# Reading a nanobody interface on a VapC toxin

A helical tyrosine is the landmark of this site on a type II toxin-antitoxin system VapC family toxin from Cytophagales. It lies between a largely nonpolar helix face and a loop offering both an aromatic ring and backbone hydrogen bonds. Nothing here is measured: all structures and outcomes are computed.

Target: MNQNTHILDTNILVLFVKNANFSQYFKAIYLDDSAKRVAVSIVSIGELDSIILQNEWGQKKIYQLNTILKNLDVISINNQAQVQAYSVLDAFSQGKLKNNPLPSGMTARNMGKNDLWIAATAYAISATLITTDKDFAHLDPQFITVDCIDIQRFK

Starting nanobody: QVQLQESGGGLVQPGGSLRLSCAASGRTSNIFQMSWFRQAPGKEREFVATAQVINGRTFYADSVQGRFTVSRDNAKNTVYLQMNSLKPEDTAVYYCAIIVFPSPTDPEEYWGQGTQVTVSS

Modelled complex:
């Protein structure tokens, strides 16, 4: 399988809509590169729809969101590999795997459920997880590749 | 029950190569992942490399990237670690670890007894 598959956490989509400098950067690096496959989990669609309702996003933001979404593969949660990865990544993150301890210097964490499904999907489809959140960092390199983007670059 | 047997360790000079093997036997249906860890005297066990079964991806600790290669023989339920350009700091007991799902509700972890690798002139 081609190693050029990427999956986004939900916040990447929010930043794309809200930050023009990030939007230009992300488009140039990921969306305009025809060699790259960019995906998003169905759980992120649910989170985005909730954000839209809570924050009463207007037509401009919805248009911008739909512009990026039409370029993305939306990945459902529908197979045993995702379920197995979810269980392993959660137990690992909490420091509860007997033979697979957290790396030295890292602390146990209780990851959000949607973040676990996103990471499990990254595992199952061999994707690099693109995020702004350090809460995924402990999963790299043992389970997935994580590219954590520093949002301070886009002020 | 799963038994893991590591082999291939030994004494080698700096710059040399070794190939470790880990054979899994017993109840080995639905292997999720096979990994190599190592532990040097007085140090914590550290991750070395992983071979994922479902997608065939391999991952490496930064300290071994480009020098070590992990691979799997599906027919034999065996994982290998090819170690090239060995350094004295690679000296450790190398352990094989496995995660299996014999059934969806019964995840299990195993690791072996280890094989010694010593790199010295």
């Amino acid at each position: 399988m081609n190693q050029n598959t990427h999956i986004l956490d939900t916040n990447i989509l929010v930043l794309f809509v809200k930050n023009a400098n990030f939007s230009q950067y992300f488009k140039a690096i990921y969306l305009d590169d025809s060699a790259k496959r960019v995906a998003v989990s169905i759980v992120s669609i649910g989170e985005l729809d909730s954000i839209i309702l809570q924050n009463e996003w207007g037509q401009k933001k919805i248009y911008q969101l739909n512009t990026i979404l039409k370029n993305l593969d939306v990945i459902s949660i529908n197979n045993q590999a995702q379920v197995q990865a979810y269980s392993v990544l959660d137990a690992f993150s909490q420091g509860k795997l007997k033979n697979n301890p957290l790396p030295s210097g890292m602390t146990a964490r209780n990851m959000g459920k949607n973040d676990l499904w996103i990471a499990a999907t990254a595992y199952a489809i061999s994707a690099t997880l693109i995020t702004t959140d350090k809460d995924f960092a402990h999963l790299d390199p043992q389970f997935i590749t994580v590219d954590c983007i520093d949002i301070q670059r886009f002020k | 029950q799963v038994q893991l047997q590591e082999s291939g360790g030994g004494l080698v000079q700096p710059g040399g190569s070794l190939r470790l093997s880990c054979a899994a036997s017993g109840r080995t249906s639905n292997i999720f992942q096979m990994s190599w860890f190592r532990q040097a005297p007085g140090k914590e066990r550290e991750f070395v490399a992983t071979a994922q079964v479902i997608n065939g991806r391999t991952f490496y600790a930064d300290s071994v990237q480009g020098r070590f290669t992990v691979s799997r023989d599906n027919a034999k339920n065996t994982v290998y670690l090819q170690m090239n350009s060995l350094k004295p700091e690679d000296t450790a007991v190398y352990y094989c670890a496995i995660i299996v799902f014999p059934s969806p509700t019964d995840p299990e972890e195993y690791w072996g007894q280890g094989t010694q690798v010593t790199v010295s002139s």

Numbering runs sequentially along each chain, not by an antibody scheme. Mutations are always in the binder, and each mutant is built on and compared with the working design, the best so far.

## Around the target's Tyr123

Gln33Glu changes a CDR1 residue that hydrogen-bonds to the target's Tyr123 and lies against its Phe143. Predicted binding holds steady. Glutamate, similar in shape and also able to accept a hydrogen bond, keeps both contacts, although a few CDR2 contacts lapse. The starting design stays.

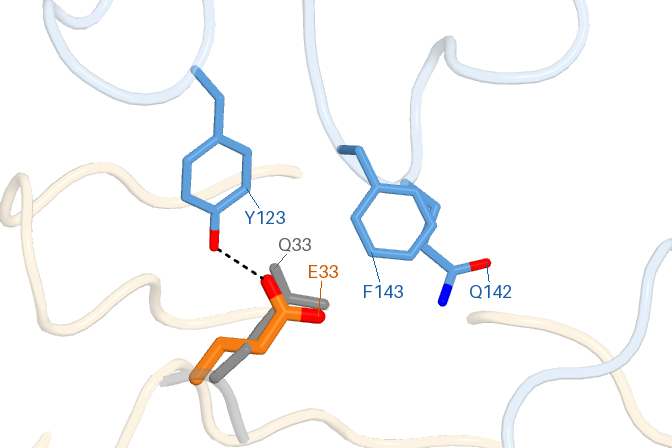
Gln33Glu beside target Tyr123 and Phe143, with the old side chain gray, the new one orange and target residues blue. Dashes in these pictures mark polar contacts in a single prediction; a bond that most other predictions lack is treated as absent in the text.

In Phe32Leu + Gln33Val + Asn55Lys, all three original residues touch the target's Tyr123, and binder Phe32 also covers its Gln84, Ala85 and Val88. If the binder takes these on, engagement will likely be severely impaired. No reliable bound arrangement emerges; losing a ring and altering two hydrogen-bonding groups together may be too much.

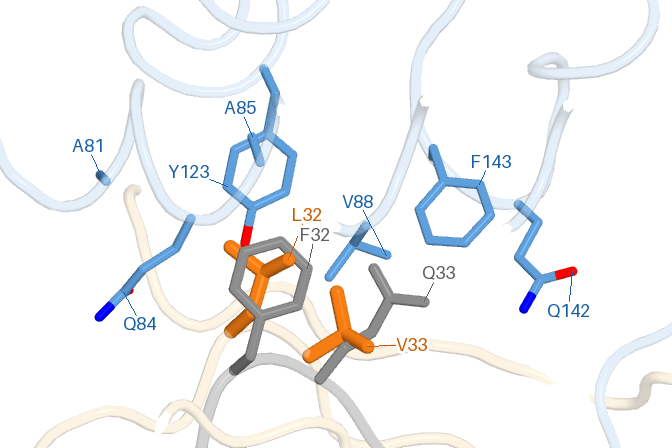
Phe32Leu and Gln33Val near target Gln84, Val88, Tyr123 and Phe143.

## The target's Pro141 and Leu97 loops

Phe59Leu replaces a CDR2 ring resting on the target's Pro141, Phe143 and Ile144. Predicted affinity improves greatly, and this becomes the working design. Leucine touches the same residues, while framework Phe37 gains the target's Gln142 and hydrogen bonds to its Ser126 disappear. The contacts do not explain so large a gain; perhaps leucine fits more comfortably than the rigid ring.

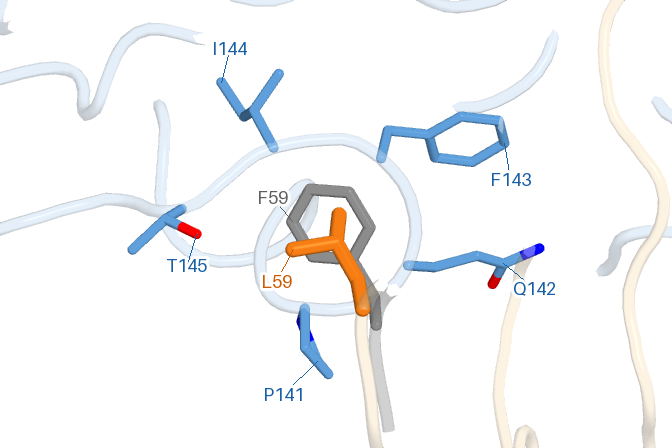
Phe59Leu against target Pro141, Phe143 and Ile144.

Ile54Val + Leu59Phe + Glu109Gln alters CDR2's contacts with the target's Ala81 and Pro141 loop, and CDR3's hydrogen bonds with its Lys98, Asn99 and Asn100. The computed verdict is weaker binding. Val54 moves to the target's Tyr123, Phe59 touches only its Ile144, and Gln109 loses its Asn99. Undoing the leucine could account for the decline.

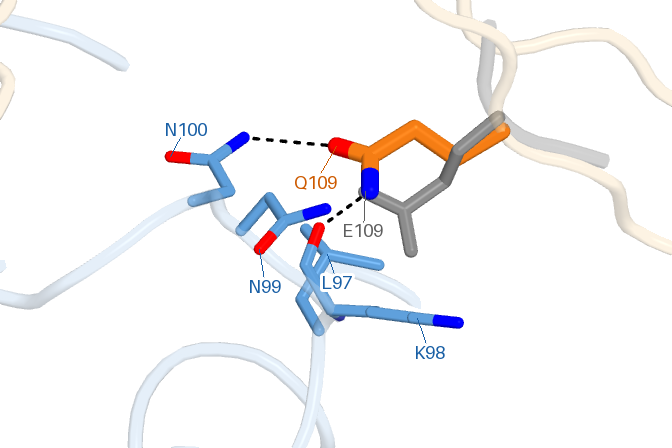
Glu109Gln beside target Leu97, Lys98, Asn99 and Asn100.

Phe32Ser + Arg57Asn + Leu59Met changes the ring over the target's Val88, an arginine touching its Ser126 and Ala127, and the leucine on its Pro141 loop. In this variant, modelled recognition is far poorer. The complex cannot be placed with confidence. Serine would leave much of the helix face uncovered, though no mutation is isolated here.

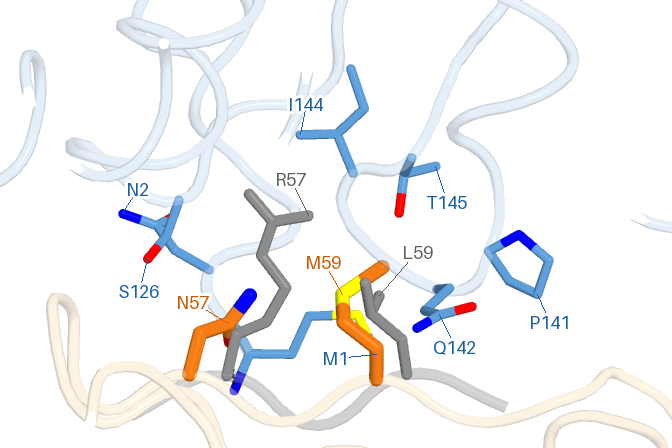
Leu59Met and Arg57Asn near target Ser126, Pro141 and Ile144.

## Across the helix face and its neighboring loops

Asn55Ile + Arg57Ser + Phe101Tyr replaces residues contacting, respectively, the target's Tyr123 backbone, its Ser126 and Ala127, and its Gln84 and Val88. The combination is a large predicted loss. The binding geometry is uncertain, so the cause is too, but isoleucine's side chain cannot supply asparagine's hydrogen bond.

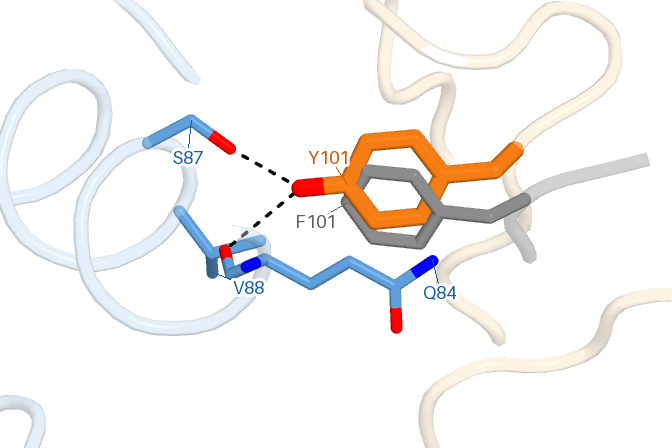
Phe101Tyr near target Gln84, Ser87 and Val88.

Leu59Trp + Phe101Leu + Glu109Thr changes residues on the target's Pro141 loop, Val88 helix and Leu97 loop. Predicted binding deteriorates sharply. The nanobody shifts: Trp59 reaches the target's Tyr123, Leu101 loses its Val88, and Thr109 leaves its Leu97 while keeping hydrogen bonds to that loop. Extra bulk on one side and less on another may unseat the binder.

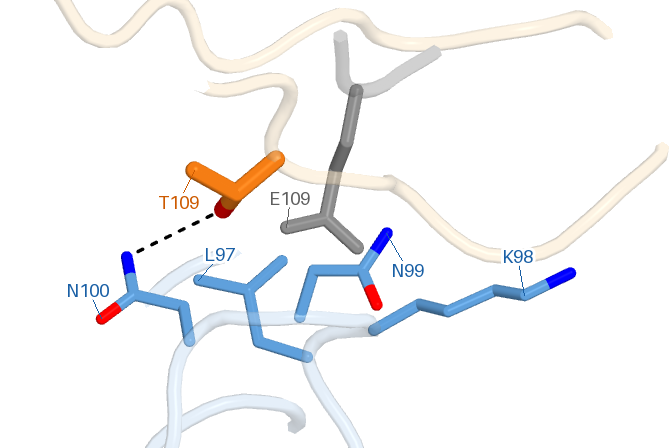
Glu109Thr beside target Leu97, Lys98, Asn99 and Asn100.

Leu59Arg + Pro107Met + Glu109Ile replaces the leucine on the target's Pro141 loop, a CDR3 proline without lasting contact, and the glutamate bonded to the Leu97 loop. With these, engagement will likely be enhanced, and all three are carried forward. Arg59 hydrogen-bonds to the target's Thr145 and to the backbone of its Pro141 and Ile144. Met107 covers the target's Val88 and Leu97, and Ile109 lies against its Leu97 and Lys98. Arginine suits backbone carbonyls and the other two suit nonpolar surface, but their shares cannot be separated.

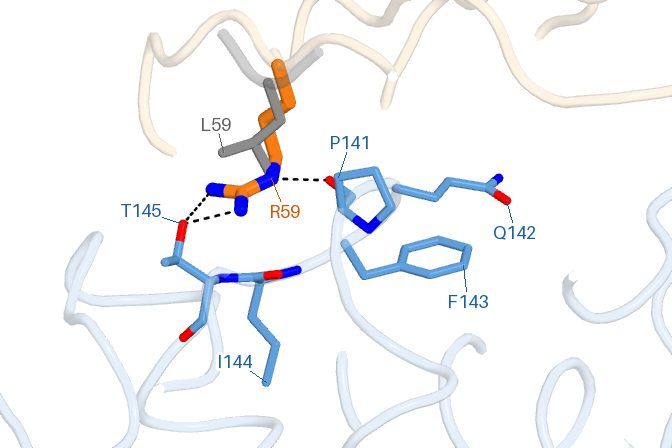
Leu59Arg along target Pro141, Phe143, Ile144 and Thr145.

Phe101Leu, on its own, removes the CDR3 ring spanning the target's Gln84 and Val88. Predicted affinity falls steeply. Leucine retains Gln84 but misses Val88, and contacts elsewhere rearrange. Being hydrophobic is apparently not enough here; the ring's reach seems to matter.

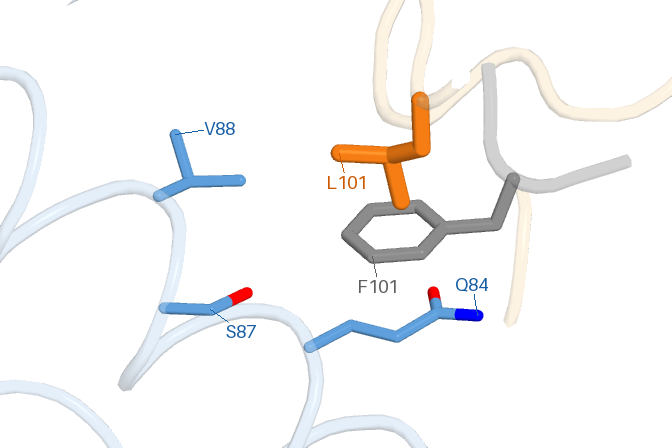
Phe101Leu near target Gln84, Ser87 and Val88.

Ile54Thr + Phe101Tyr + Ile109Val changes residues lying on the target's Ala81, its Gln84 and Val88, and its Leu97 and Lys98. The modelled call is weakened binding. Tyr101 keeps the ring's contacts and adds a hydrogen bond to the target's Gln84 backbone, but Thr54 leaves its Ala81 and Val109 loses its Lys98. Thinner packing may outweigh the new bond.

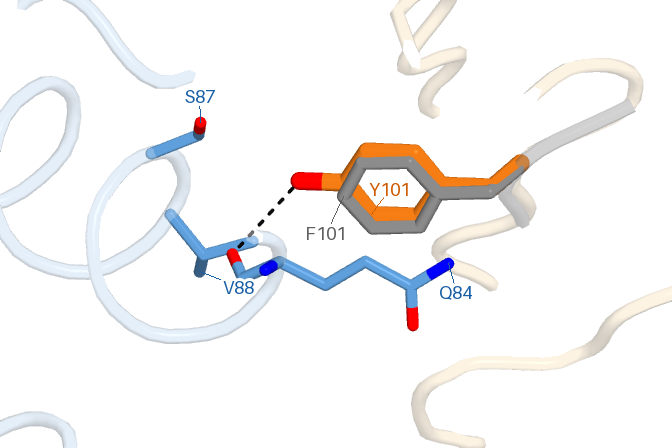
Phe101Tyr against target Gln84 and Val88.

## CDR1 and CDR2 at the center of the site

Gln33Val replaces the side chain bonded to the target's Tyr123 and resting on its Phe143. This variant's predicted recognition is poorer. Valine only grazes Tyr123, probably being too short, and it cannot form the hydrogen bond.

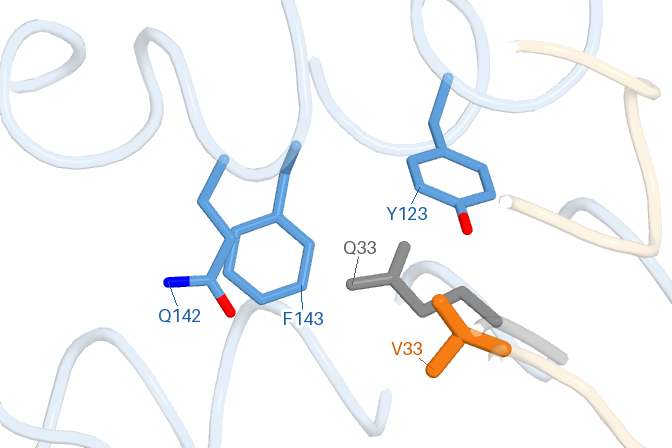
Gln33Val near target Tyr123, Gln142 and Phe143.

Gln52Phe + Arg59Gln + Ile99Thr changes both CDR2 side chains bonded to the backbone of the target's Pro141 loop, plus a CDR3 residue on its Val88. This is a heavy predicted loss. No dependable complex results, plausibly because backbone pairing and nonpolar packing are disturbed together.

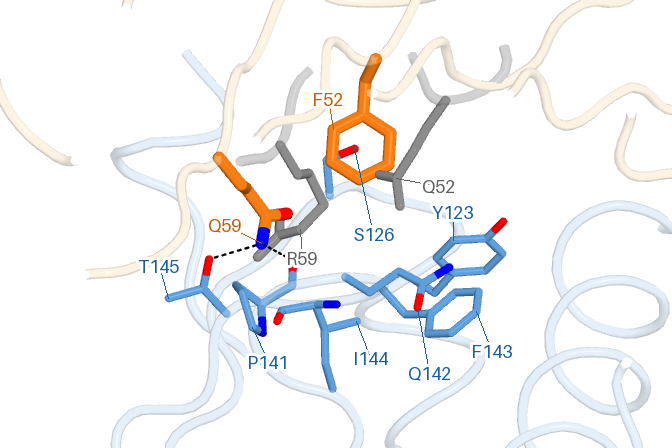
Arg59Gln and Gln52Phe near target Tyr123 and the Pro141 to Thr145 stretch.

Ile54Lys replaces the residue covering the target's Ala81. Computed binding deteriorates. Lysine hydrogen-bonds to the target's Gln84 instead, and an exposed polar bond probably does not repay the lost packing.

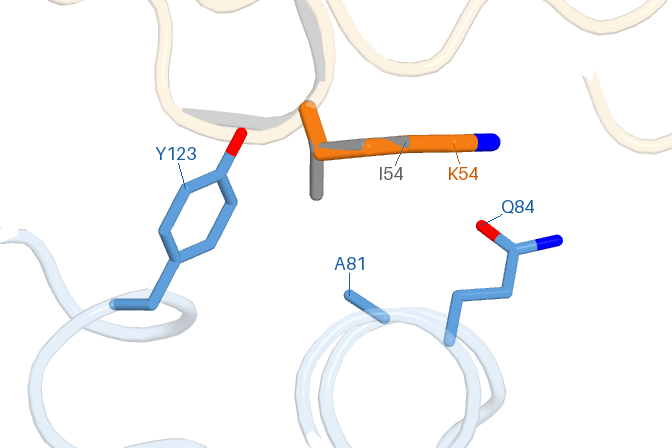
Ile54Lys near target Ala81, Gln84 and Tyr123.

Gln33Leu puts a longer hydrophobe than valine where glutamine meets the target's Tyr123 and Phe143. Engagement will likely be impaired. Leucine merely brushes both rings. Since glutamate was tolerated and valine was not, the hydrogen bond appears to be what counts.

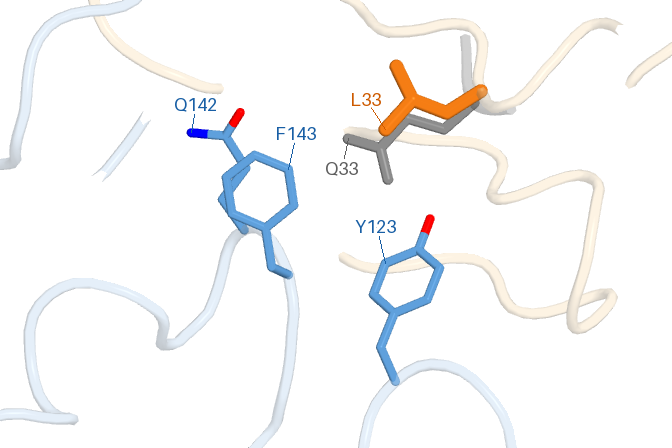
Gln33Leu near target Tyr123, Gln142 and Phe143.

Gln33Ile + Gln52Phe + Asn55Leu replaces three amides that hydrogen-bond to the target's Tyr123 or to its Gln142 and Phe143 backbone. Predicted affinity weakens greatly. The model settles on no trustworthy arrangement, consistent with a center that needs polar partners despite its aromatic rings.

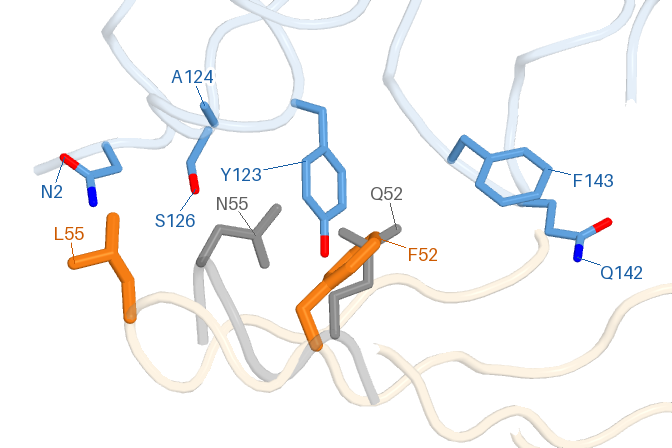
Gln52Phe and Asn55Leu near target Tyr123, Ser126, Gln142 and Phe143.

## The flanks of the site

Arg59Phe + Met107Pro + Ile109Leu changes the arginine bonded along the target's Pro141 loop and the pair covering its Leu97. The computed verdict is much weaker binding. Phe59 packs without hydrogen bonds and Pro107 makes no lasting contact, while Leu109 keeps isoleucine's partners. The two reversions are the likelier cause.

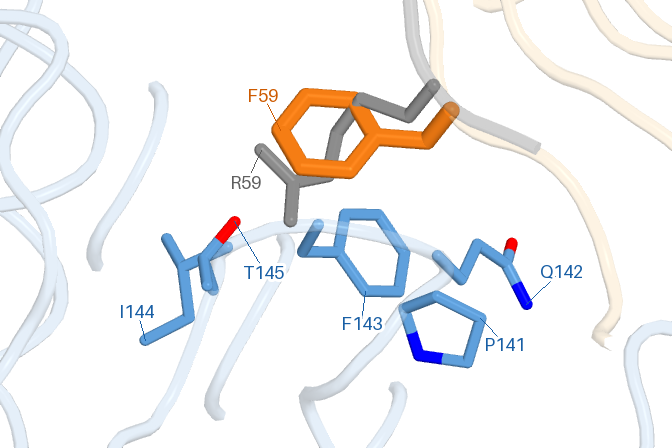
Arg59Phe beside target Pro141, Ile144 and Thr145.

Gln33Glu + Arg57Val + Pro102Leu changes the hydrogen-bond partner of the target's Tyr123, an arginine now just skimming its Ser126, and a CDR3 proline with no steady contact. Modelled recognition improves, and the mutations are kept. Glu33 retains the hydrogen bond and also packs against the tyrosine, while binder Phe37 and Ile109 gain the target's Pro101 and Asn100, respectively. Val57 and Leu102 add no contacts, and Gln33Glu alone was neutral earlier, so the source of the gain is unclear.

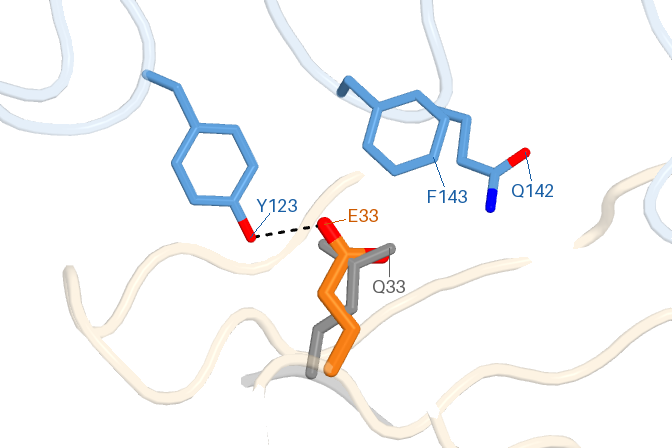
Gln33Glu beside target Tyr123, Gln142 and Phe143.

## What the target wants

The best design carries Gln33Glu + Arg57Val + Phe59Arg + Pro102Leu + Pro107Met + Glu109Ile. It is predicted to bind far better than the start, with a confidently modelled interface.

Final nanobody: QVQLQESGGGLVQPGGSLRLSCAASGRTSNIFEMSWFRQAPGKEREFVATAQVINGVTRYADSVQGRFTVSRDNAKNTVYLQMNSLKPEDTAVYYCAIIVFLSPTDMEIYWGQGTQVTVSS

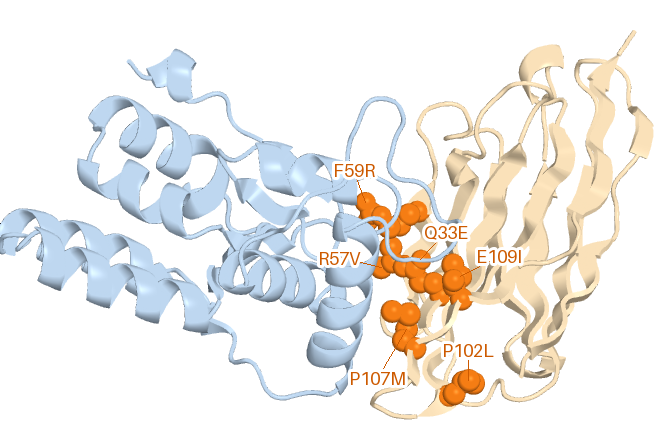
The whole final complex, target pale blue and binder pale orange, with side chains that differ from the start as orange spheres.

The predictions favor a polar center with nonpolar packing beside it. The target's Tyr123 prefers glutamine or glutamate at binder position 33, with binder Asn55 bonded to its backbone. Its Pro141 loop pairs with binder Gln52 and Arg59, although leucine at 59 also does much better than phenylalanine.

On the target's helix, from Ala81 to Val88, the favored binder residues are Phe32, Ile54, Ile99 and especially Phe101. Binder Met107 and Ile109 cover the target's Leu97, with framework Phe37 and Trp111 along the same loop. Support for positions 32, 52, 55, 99, 107 and 109 comes only from contacts and combined mutations.

The clearest things to avoid, according to the predictions, are aliphatic side chains at binder position 33, lysine at 54, a return to phenylalanine at 59, and shrinking the ring at 101 to leucine.